Mutating a minibinder against GlpP

The target is the glycerol-3-phosphate responsive antiterminator GlpP from Thermanaerovibrio.

Target sequence: MDKVRLLKDRLSSRPVICAVRSEEALRRVLSFEEPRCVFVLGSTLQDLFKTVSSLTARGHMPFVHVDLVEGLKADQSGIRYMVDNARPFGVISTHKGVIDAAKAMGLVTVLRVFLLDSDAVRKGKSLVSSLKPDFLEVLPGVAVMGVEKGRLLELGGSLIAGGLVETREQVRAILDKGVLGVSTSRVDLW

Starting binder: MTEEEIKKFARKIVEELKGEGMSSKQILKAVPKIAYPEFYPEMGMSKEEVKKIAKKLKKEVKKLL

Predicted complex (target, then binder):
């Protein structure tokens, strides 16, 4: 089955993505019986492989934020090394080279862009057009609530929002903008 | 919002967005986009009130960076 289609199907029924930043959060998601999309945010290289393998063994879909892994270079060689030791479902990065390398290795790709000014949507459209990532994550996710839906969807139909999402009301408001998935570190929202 | 509430929110912003991998410069630029009326529904604030809070919040966020 196409991995991108599988993720979209899962997000249609479970749009909240589990953003894991602690051992406690990892143990919580490992206790889930239903397959979840998991964003692994921050790790050492040594801990990363155990984390990815454990999540994969439980049927989860782990994404590694390559830029945040201590001891892993965010380039083609680093991605190869990671894949050789523990293949994640996909990767998250702000770097074009990481996205290109991950695509070449058959990983699902999430490009991150930041909603920092009035020009952010135009810049994001340009990046999507040139890199053709499988998904685009916009940050901070709560900033999505201040962008008109039509304007936001100029970025494409495969959007994820993450960052400072703290309440169910925020999750609903973001999803109402046409976003496919909402990433949060708040376990009570998982 | 009280001065204490603004300081508490500033600490949350810095902690959470640093955890997402955002730089200090990016976090400062993001503050106006975070200060949105739906974020504080019980207060019923106008656009002008939100702008005032955003300025105070940016000032507090800058102190933490």
């Amino acid at each position: 089955m196409d991995k991108v289609r599988l993720l979209k199907d899962r997000l249609s029924s479970r749009p909240v993505i589990c953003a894991v930043r602690s051992e406690e959060a990892l143990r919580r998601v490992l206790s889930f019986e239903e397959p979840r999309c998991v964003f692994v945010l921050g790790s050492t290289l040594q801990d990363l492989f155990k984390t990815v393998s454990s999540l994969t063994a439980r049927g989860h879909m782990p994404f590694v934020h390559v830029d945040l892994v201590e001891g892993l270079k965010a380039d083609q060689s680093g991605i190869r090394y990671m894949v050789d030791n523990a293949r994640p479902f996909g990767v998250i990065s702000t770097h074009k080279g990481v996205i290109d390398a991950a695509k070449a290795m058959g990983l699902v790709t999430v490009l991150r862009v930041f909603l920092l000014d009035s020009d952010a949507v135009r810049k994001g459209k340009s990046l999507v057009s040139s890199l053709k990532p499988d998904f685009l994550e916009v940050l901070p996710g709560v900033a999505v609530m201040g962008v008109e839906k039509g304007r936001l969807l100029e970025l494409g139909g495969s959007l994820i929002a993450g960052g400072l999402v703290e309440t169910r009301e925020q999750v609903r408001a973001i999803l109402d903008k046409g976003v496919l998935g909402v990433s949060t570190s708040r376990v009570d929202l998982w | 919002m009280t001065e204490e509430e603004i300081k508490k929110f500033a600490r949350k912003i810095v902690e959470e967005l640093k955890g997402e991998g955002m730089s200090s410069k990016q976090i400062l630029k993001a503050v106006p986009k975070i200060a949105y009326p739906e974020f504080y529904p019980e207060m019923g604030m106008s656009k002008e009130e939100v702008k005032k809070i955003a300025k105070k919040l940016k000032k507090e966020v800058k102190k933490l960076l």

All structures here are computer models, and all binding effects are predicted from them, not measured.

Problem 1. Binder Gly21 grazes target Leu68, and binder Tyr36 rests against target Met145 and Gly146. What do p.Gly21Ser and p.Tyr36Trp do?

Solution. The pair is predicted to be deleterious, so the starting design remains the baseline, the best so far. Ser21 still grazes Leu68, but Trp36 finds no lasting contact, perhaps because its larger ring fits poorly.

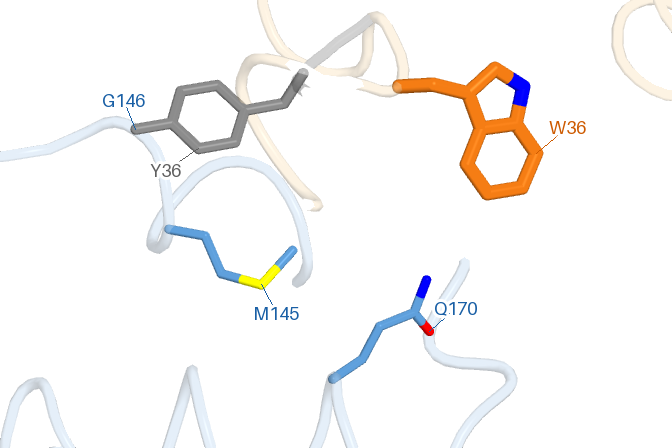
The p.Tyr36Trp site, with the old side chain gray, the new one orange, and target Met145, Gly146 and Gln170 blue. The close-ups each come from a single predicted structure, whose polar contacts are dashed; the text follows the consensus of the predictions, so the two can differ.

Problem 2. Binder Lys33 touches target Asp117, while binder Glu42 has no steady partner. How do p.Lys33Arg and p.Glu42Gln fare?

Solution. They come out ahead in the prediction and enter the baseline. Arg33 stays against Asp117, and binder Glu20 gains a salt bridge to target Arg21. Arginine's broad charged group may suit the aspartate, though neither mutation is tested alone.

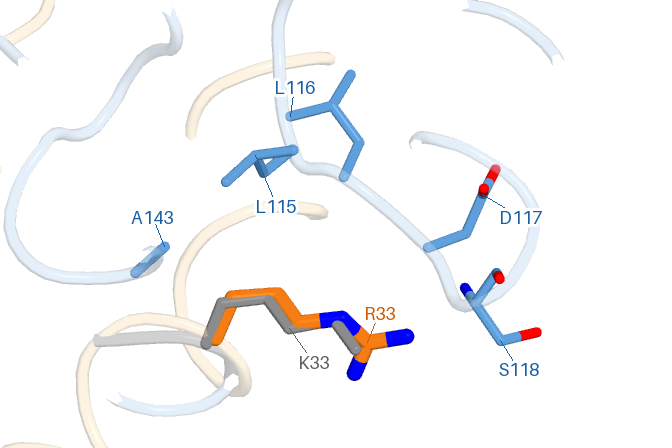
p.Lys33Arg beside target Leu116 and Asp117.

Problem 3. Binder Lys12 contacts target Glu166, binder Glu16 meets target Arg21 and Leu164, and binder Arg33 touches target Asp117. What follows from p.Lys12Ile, p.Glu16Gln and p.Arg33Gln?

Solution. This step is predicted to be deleterious and is dropped. Gln16 hydrogen-bonds to Glu166 and Gln33 touches target Leu116 and Asp117, but Ile12 only brushes Leu164. Removing positive charges beside acidic target residues may be the cost.

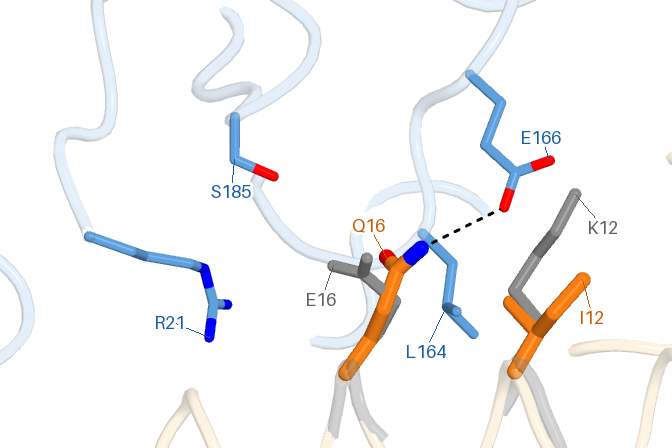
p.Glu16Gln and p.Lys12Ile near target Arg21, Leu164 and Glu166.

Problem 4. Binder Gly19 skims target Arg21 and Leu68; binder Arg33 and Pro37 touch target Asp117 and Met145, respectively. What about p.Gly19Trp, p.Arg33Ser and p.Pro37Leu?

Solution. The variant comes out far behind in the prediction. Trp19 reaches target Arg21, Leu41 and Gly42, and Leu37 adds target Ala143, but Ser33 loses contact. Binder Glu16 and Glu20 lose polar links to Arg21, suggesting that the added bulk disturbs the fit.

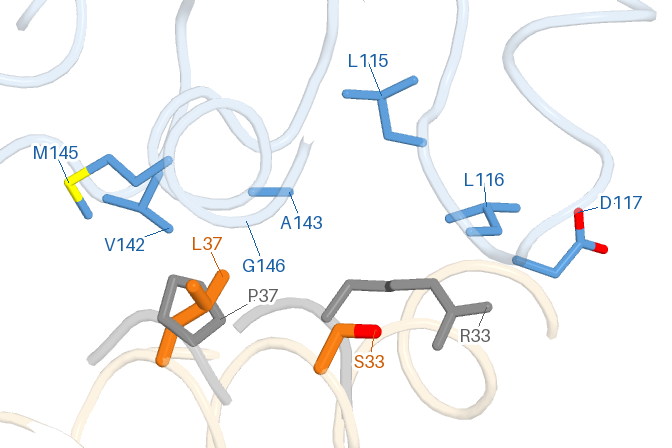
p.Pro37Leu and p.Arg33Ser with target Asp117, Ala143 and Met145.

Problem 5. Binder Met22, Lys29 and Arg33 lie against target Phe114, Leu116 and Asp117, respectively. How do p.Met22Leu, p.Lys29Trp and p.Arg33Leu compare?

Solution. They are predicted to be strongly deleterious. Leu22 keeps Phe114, Trp29 hardly reaches Leu116, and Leu33 trades Asp117 for Leu116. Leaving the aspartate without a positive neighbour plausibly hurts.

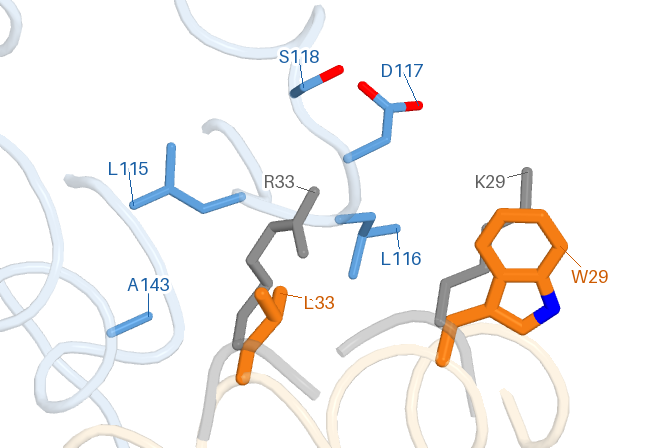
p.Arg33Leu and p.Lys29Trp beside target Leu116 and Asp117.

Problem 6. Binder Glu20 forms salt bridges with target Arg21 and Arg112 and touches target Leu139. What does the charge reversal p.Glu20Arg do?

Solution. It comes out behind in the prediction. Arg20 pairs with target Glu137, hydrogen-bonds to target Ser183 and adds contacts with target Leu41, Gly162 and Gly163. However, it puts a positive charge beside Arg112, which may outweigh those gains.

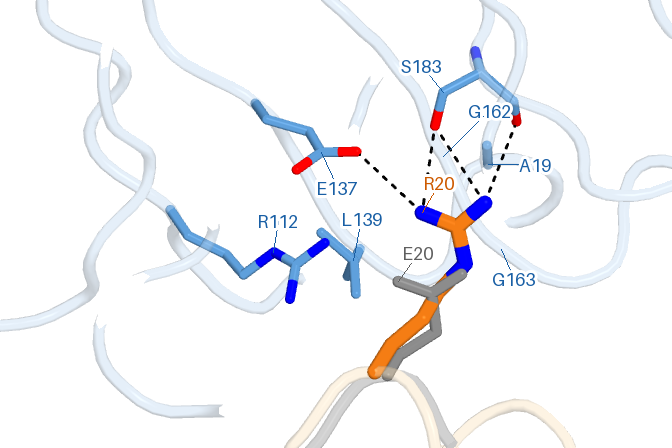
p.Glu20Arg among target Arg112, Glu137 and Ser183.

Problem 7. Binder Pro37, in the second helix, leans on target Met145. What is the effect of p.Pro37Ala?

Solution. It is predicted to be beneficial and joins the baseline. Ala37 touches target Ala143 as well as Met145. Alanine suits a helix better than proline, and its small side chain probably allows a close approach.

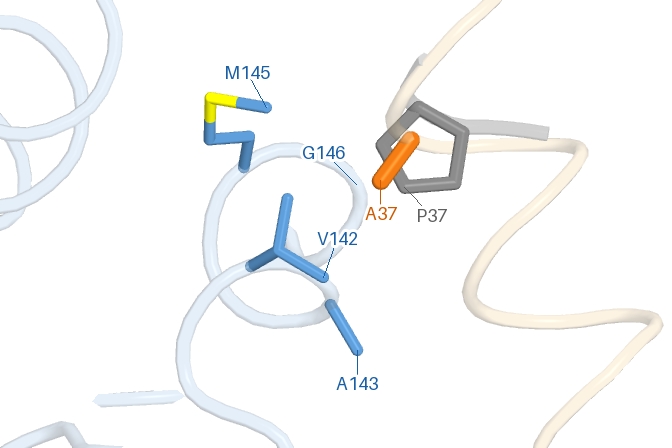
p.Pro37Ala facing target Ala143 and Met145.

Problem 8. Binder Glu16 bonds with target Arg21 and Ser185. Binder Gln26 and Lys29 share target Leu116, with Gln26 also on target Phe114. What happens with p.Glu16Gln, p.Gln26Ile and p.Lys29Phe?

Solution. The set is predicted to be strongly deleterious. No reliable binding arrangement emerges, so contacts cannot explain the result.

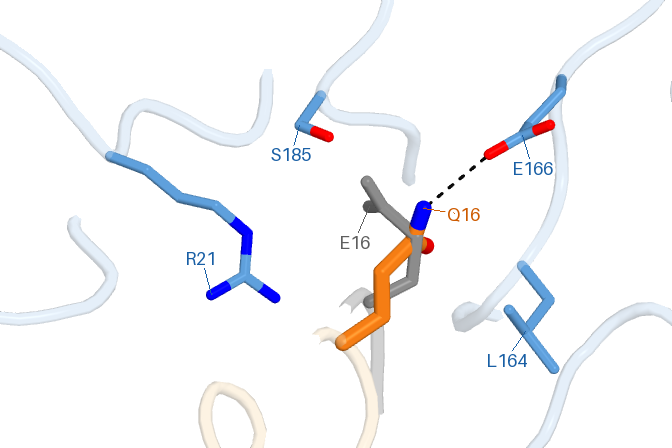
p.Glu16Gln with target Arg21, Glu166 and Ser185.

Problem 9. Binder Leu17 sits against target Pro140 and Gly163, binder Gly19 skims target Arg21, Leu41 and Leu68, and binder Ala37 meets target Ala143 and Met145. How do p.Leu17Phe, p.Gly19Ala and p.Ala37Arg fare?

Solution. They come out far behind in the prediction, and the binder cannot be placed with confidence. Every mutation adds bulk, so crowding is a possible cause.

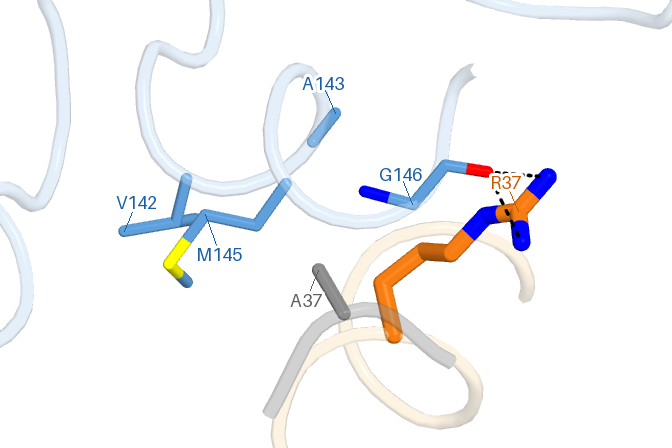
p.Ala37Arg near target Ala143 and Met145.

Problem 10. Binder Glu20 pairs with target Arg112 but lies near target Glu137. Binder Gln26 touches target Phe114 and Leu116, and binder Glu38 hydrogen-bonds to target Gln170. What do p.Glu20Tyr, p.Gln26Asp and p.Glu38Val do?

Solution. Together they are predicted to be beneficial and are carried forward. Tyr20 nestles against target Leu41, Leu139, Gly162 and Gly163, hydrogen-bonding to target Ser183 and the backbone of target Ser183 and Thr184. Asp26 keeps only Leu116, and Val38 makes glancing contacts. Tyrosine may fill this site without charge repulsion, though its contribution is not isolated.

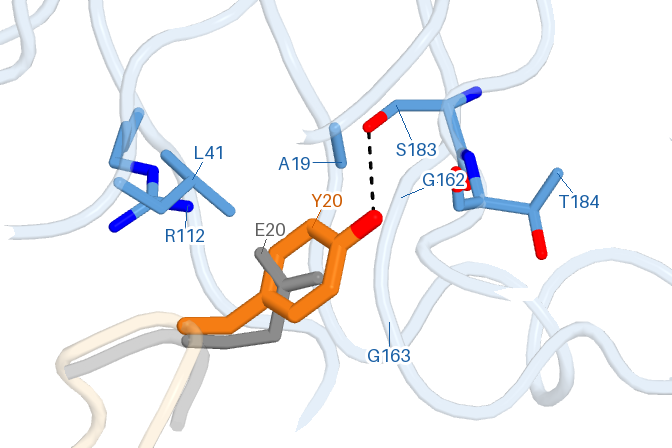
p.Glu20Tyr among target Leu41, Arg112, Ser183 and Thr184.

Problem 11. Binder Glu16 bonds with target Arg21 and Ser185, and binder Lys29 rests on target Leu116. What comes of p.Glu16Asp and p.Lys29Arg?

Solution. The step is predicted to be neutral, and the baseline stands. Asp16 exchanges those bonds for one to the backbone of target Leu164. Arg29 gains a salt bridge to target Asp117, while binder Arg33 loses its hydrogen bond to that residue's backbone. The trades may cancel.

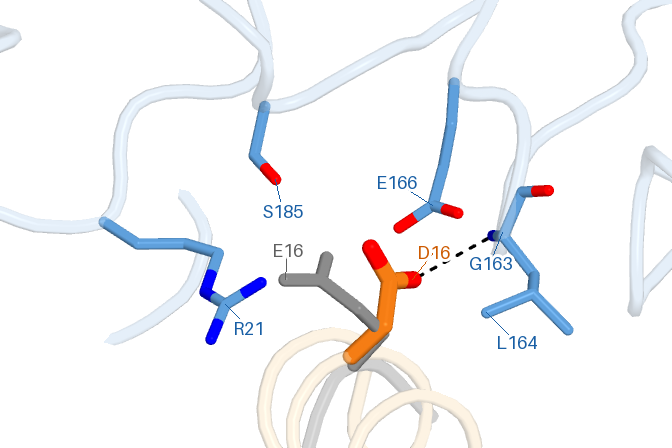
p.Glu16Asp beside target Arg21, Leu164 and Ser185.

Problem 12. Binder Glu15 has a backbone hydrogen bond to target Arg21, binder Leu17 contacts target Pro140 and Gly163, and binder Ala37 contacts target Ala143 and Met145. What about p.Glu15Phe, p.Leu17Ile and p.Ala37Arg?

Solution. These come out far behind in the prediction. Phe15 lies against Arg21, Ile17 disengages, and Arg37 retains only Ala143. Binder Tyr20 loses its bonds to the backbone of target Ser183 and Thr184, suggesting that the binder shifts.

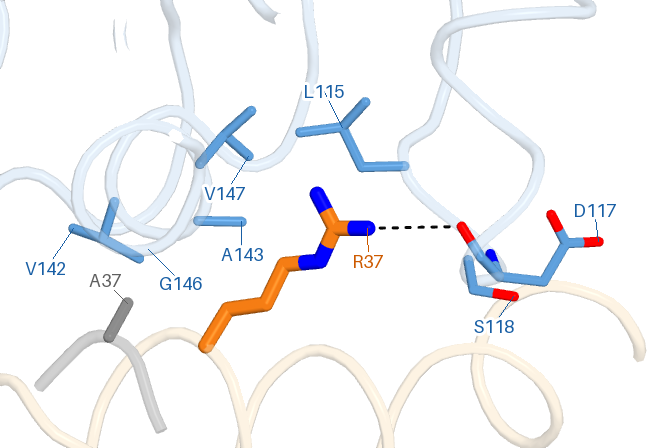
p.Ala37Arg with target Asp117, Val142 and Ala143.

Problem 13. Binder Glu16 bonds with target Arg21 and Ser185, while binder Val38 brushes target Val142, Met145 and Gln170. How do p.Glu16Asp and p.Val38Ile compare?

Solution. They come out about level in the prediction and are not kept. Asp16 again bonds to the backbone of target Leu164, and Ile38 settles against Val142, apparently to little effect.

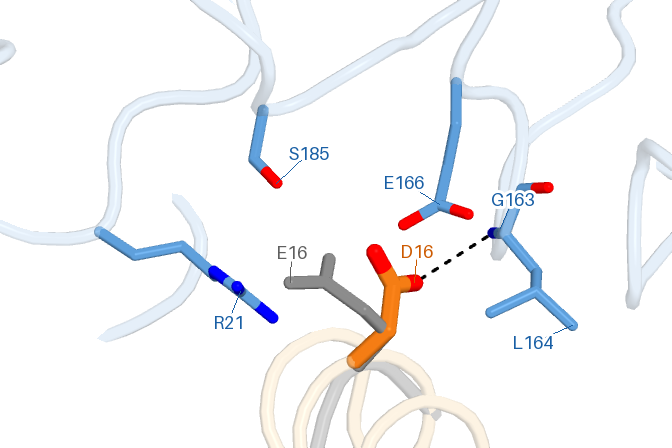
p.Glu16Asp near target Gly163, Leu164 and Glu166.

Problem 14. Binder Leu17 touches target Pro140 and Gly163, and binder Ala37 touches target Ala143 and Met145. What follows from p.Leu17Asn and p.Ala37Phe?

Solution. The pair is predicted to be strongly deleterious, with no trustworthy complex to inspect. Polarity at a nonpolar contact, a large ring in a tight space, or both could be responsible.

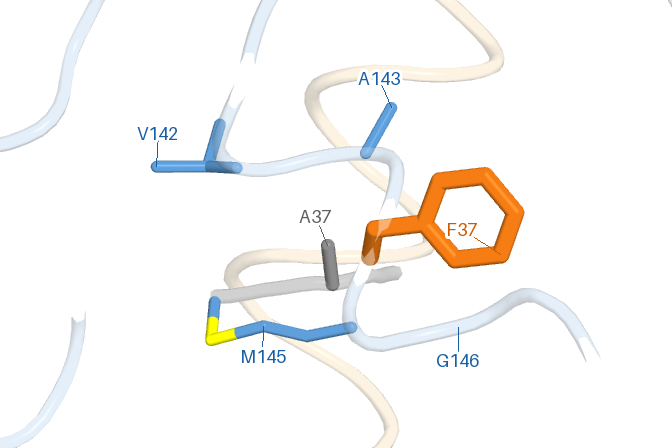
p.Ala37Phe facing target Val142, Ala143 and Met145.

Problem 15. Binder Glu16 bonds with target Arg21 and Ser185, close to target Glu166. What does p.Glu16Asp do alone?

Solution. It is predicted to be neutral, so Glu16 stays. Asp16 bonds to the backbone of target Leu164, while binder Glu15 picks up a salt bridge to Arg21, possibly compensating for the shorter side chain.

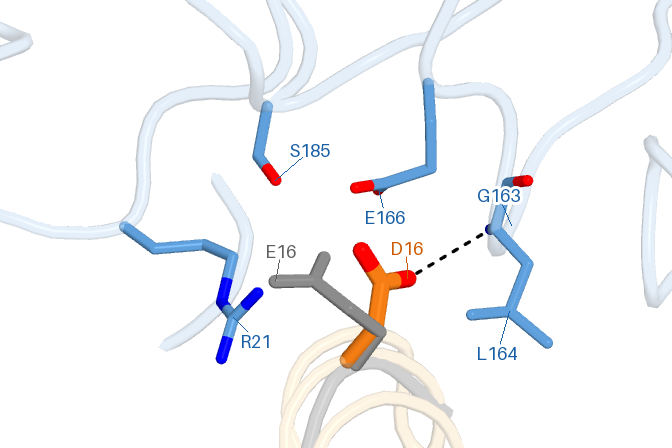
p.Glu16Asp among target Arg21, Leu164 and Glu166.

Problem 16. Binder Glu16 pairs with target Arg21, binder Tyr20 hydrogen-bonds to target Ser183 and Thr184, and binder Ile34 contacts target Pro140, Val142 and Leu164. How do p.Glu16Leu, p.Tyr20Phe and p.Ile34Trp fare?

Solution. They come out far behind in the prediction, and the binder's placement is uncertain. Lost polar groups or tryptophan's bulk may matter, but the causes cannot be separated.

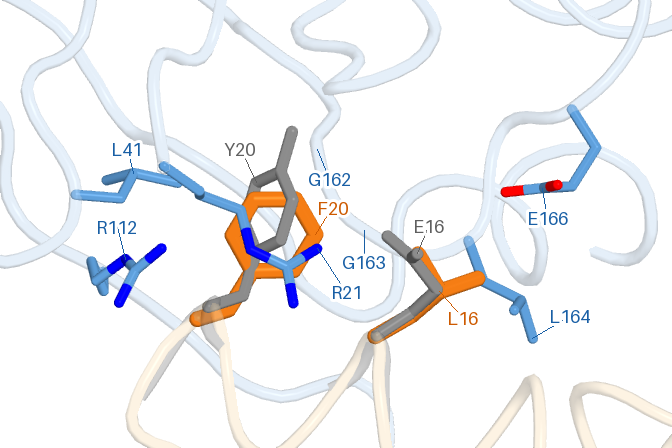
p.Tyr20Phe and p.Glu16Leu overlaid on the baseline pose, with target Arg21, Arg112 and Leu164.

Problem 17. Binder Lys29 and Arg33 touch target Leu116, Arg33 also bonds to the backbone of target Asp117, and binder Pro41 has no steady partner. What do p.Lys29Arg, p.Arg33Val and p.Pro41Lys do?

Solution. They are predicted to be beneficial and are kept. Arg29 forms a salt bridge with Asp117, and Val33 rests on Leu116. Lys41 touches target Met145 and pairs with target Glu148, while binder Gln42 now reaches target Met145 and Gln170. The gain may come from extending the interface while preserving a partner for Asp117.

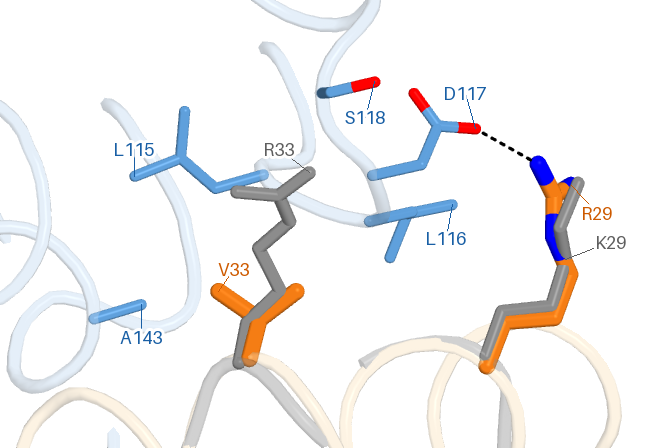
p.Arg33Val and p.Lys29Arg beside target Leu116 and Asp117.

This last baseline is the best design, far ahead of the start in the prediction and with a confidently modelled interface.

Final binder: MTEEEIKKFARKIVEELKGYGMSSKDILRAVPVIAYAVFYKQMGMSKEEVKKIAKKLKKEVKKLL

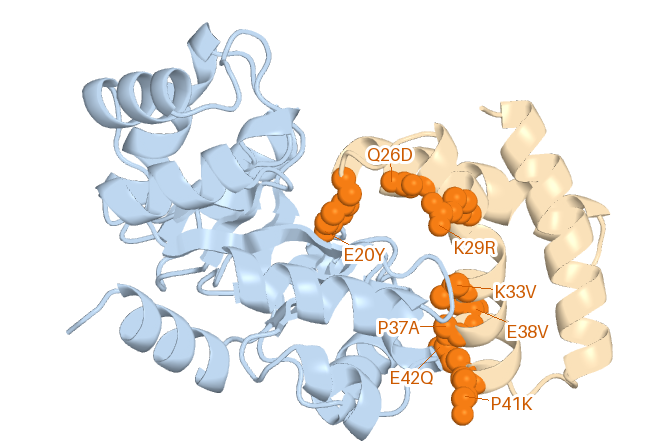
The final complex, with the target pale blue, the binder pale orange and side chains that differ from the start as orange spheres.

The predictions favor a nonpolar centre, with binder Leu17, Met22 and Ile34 covering the patch formed by target Phe114, Pro140, Val142 and Leu164. They favor small alanine at binder position 37, the only gain shown by a lone mutation. Tyrosine at binder position 20 appears to suit the site by target Ser183 and Thr184, offering both a ring and a hydroxyl.

Around this centre, the favored designs match charges: either acidic residue at binder position 16, near target Arg21, and positive side chains at binder positions 12, 29 or 33, and 41, facing target Glu166, Asp117 and Glu148, respectively. The predictions argue against arginine at binder position 20. Less firmly, because the mutations come in groups, they also argue against bulk at binder position 37, replacing binder Leu17, tryptophan at binder positions 34 or 36, and leaving target Asp117 without a positive partner.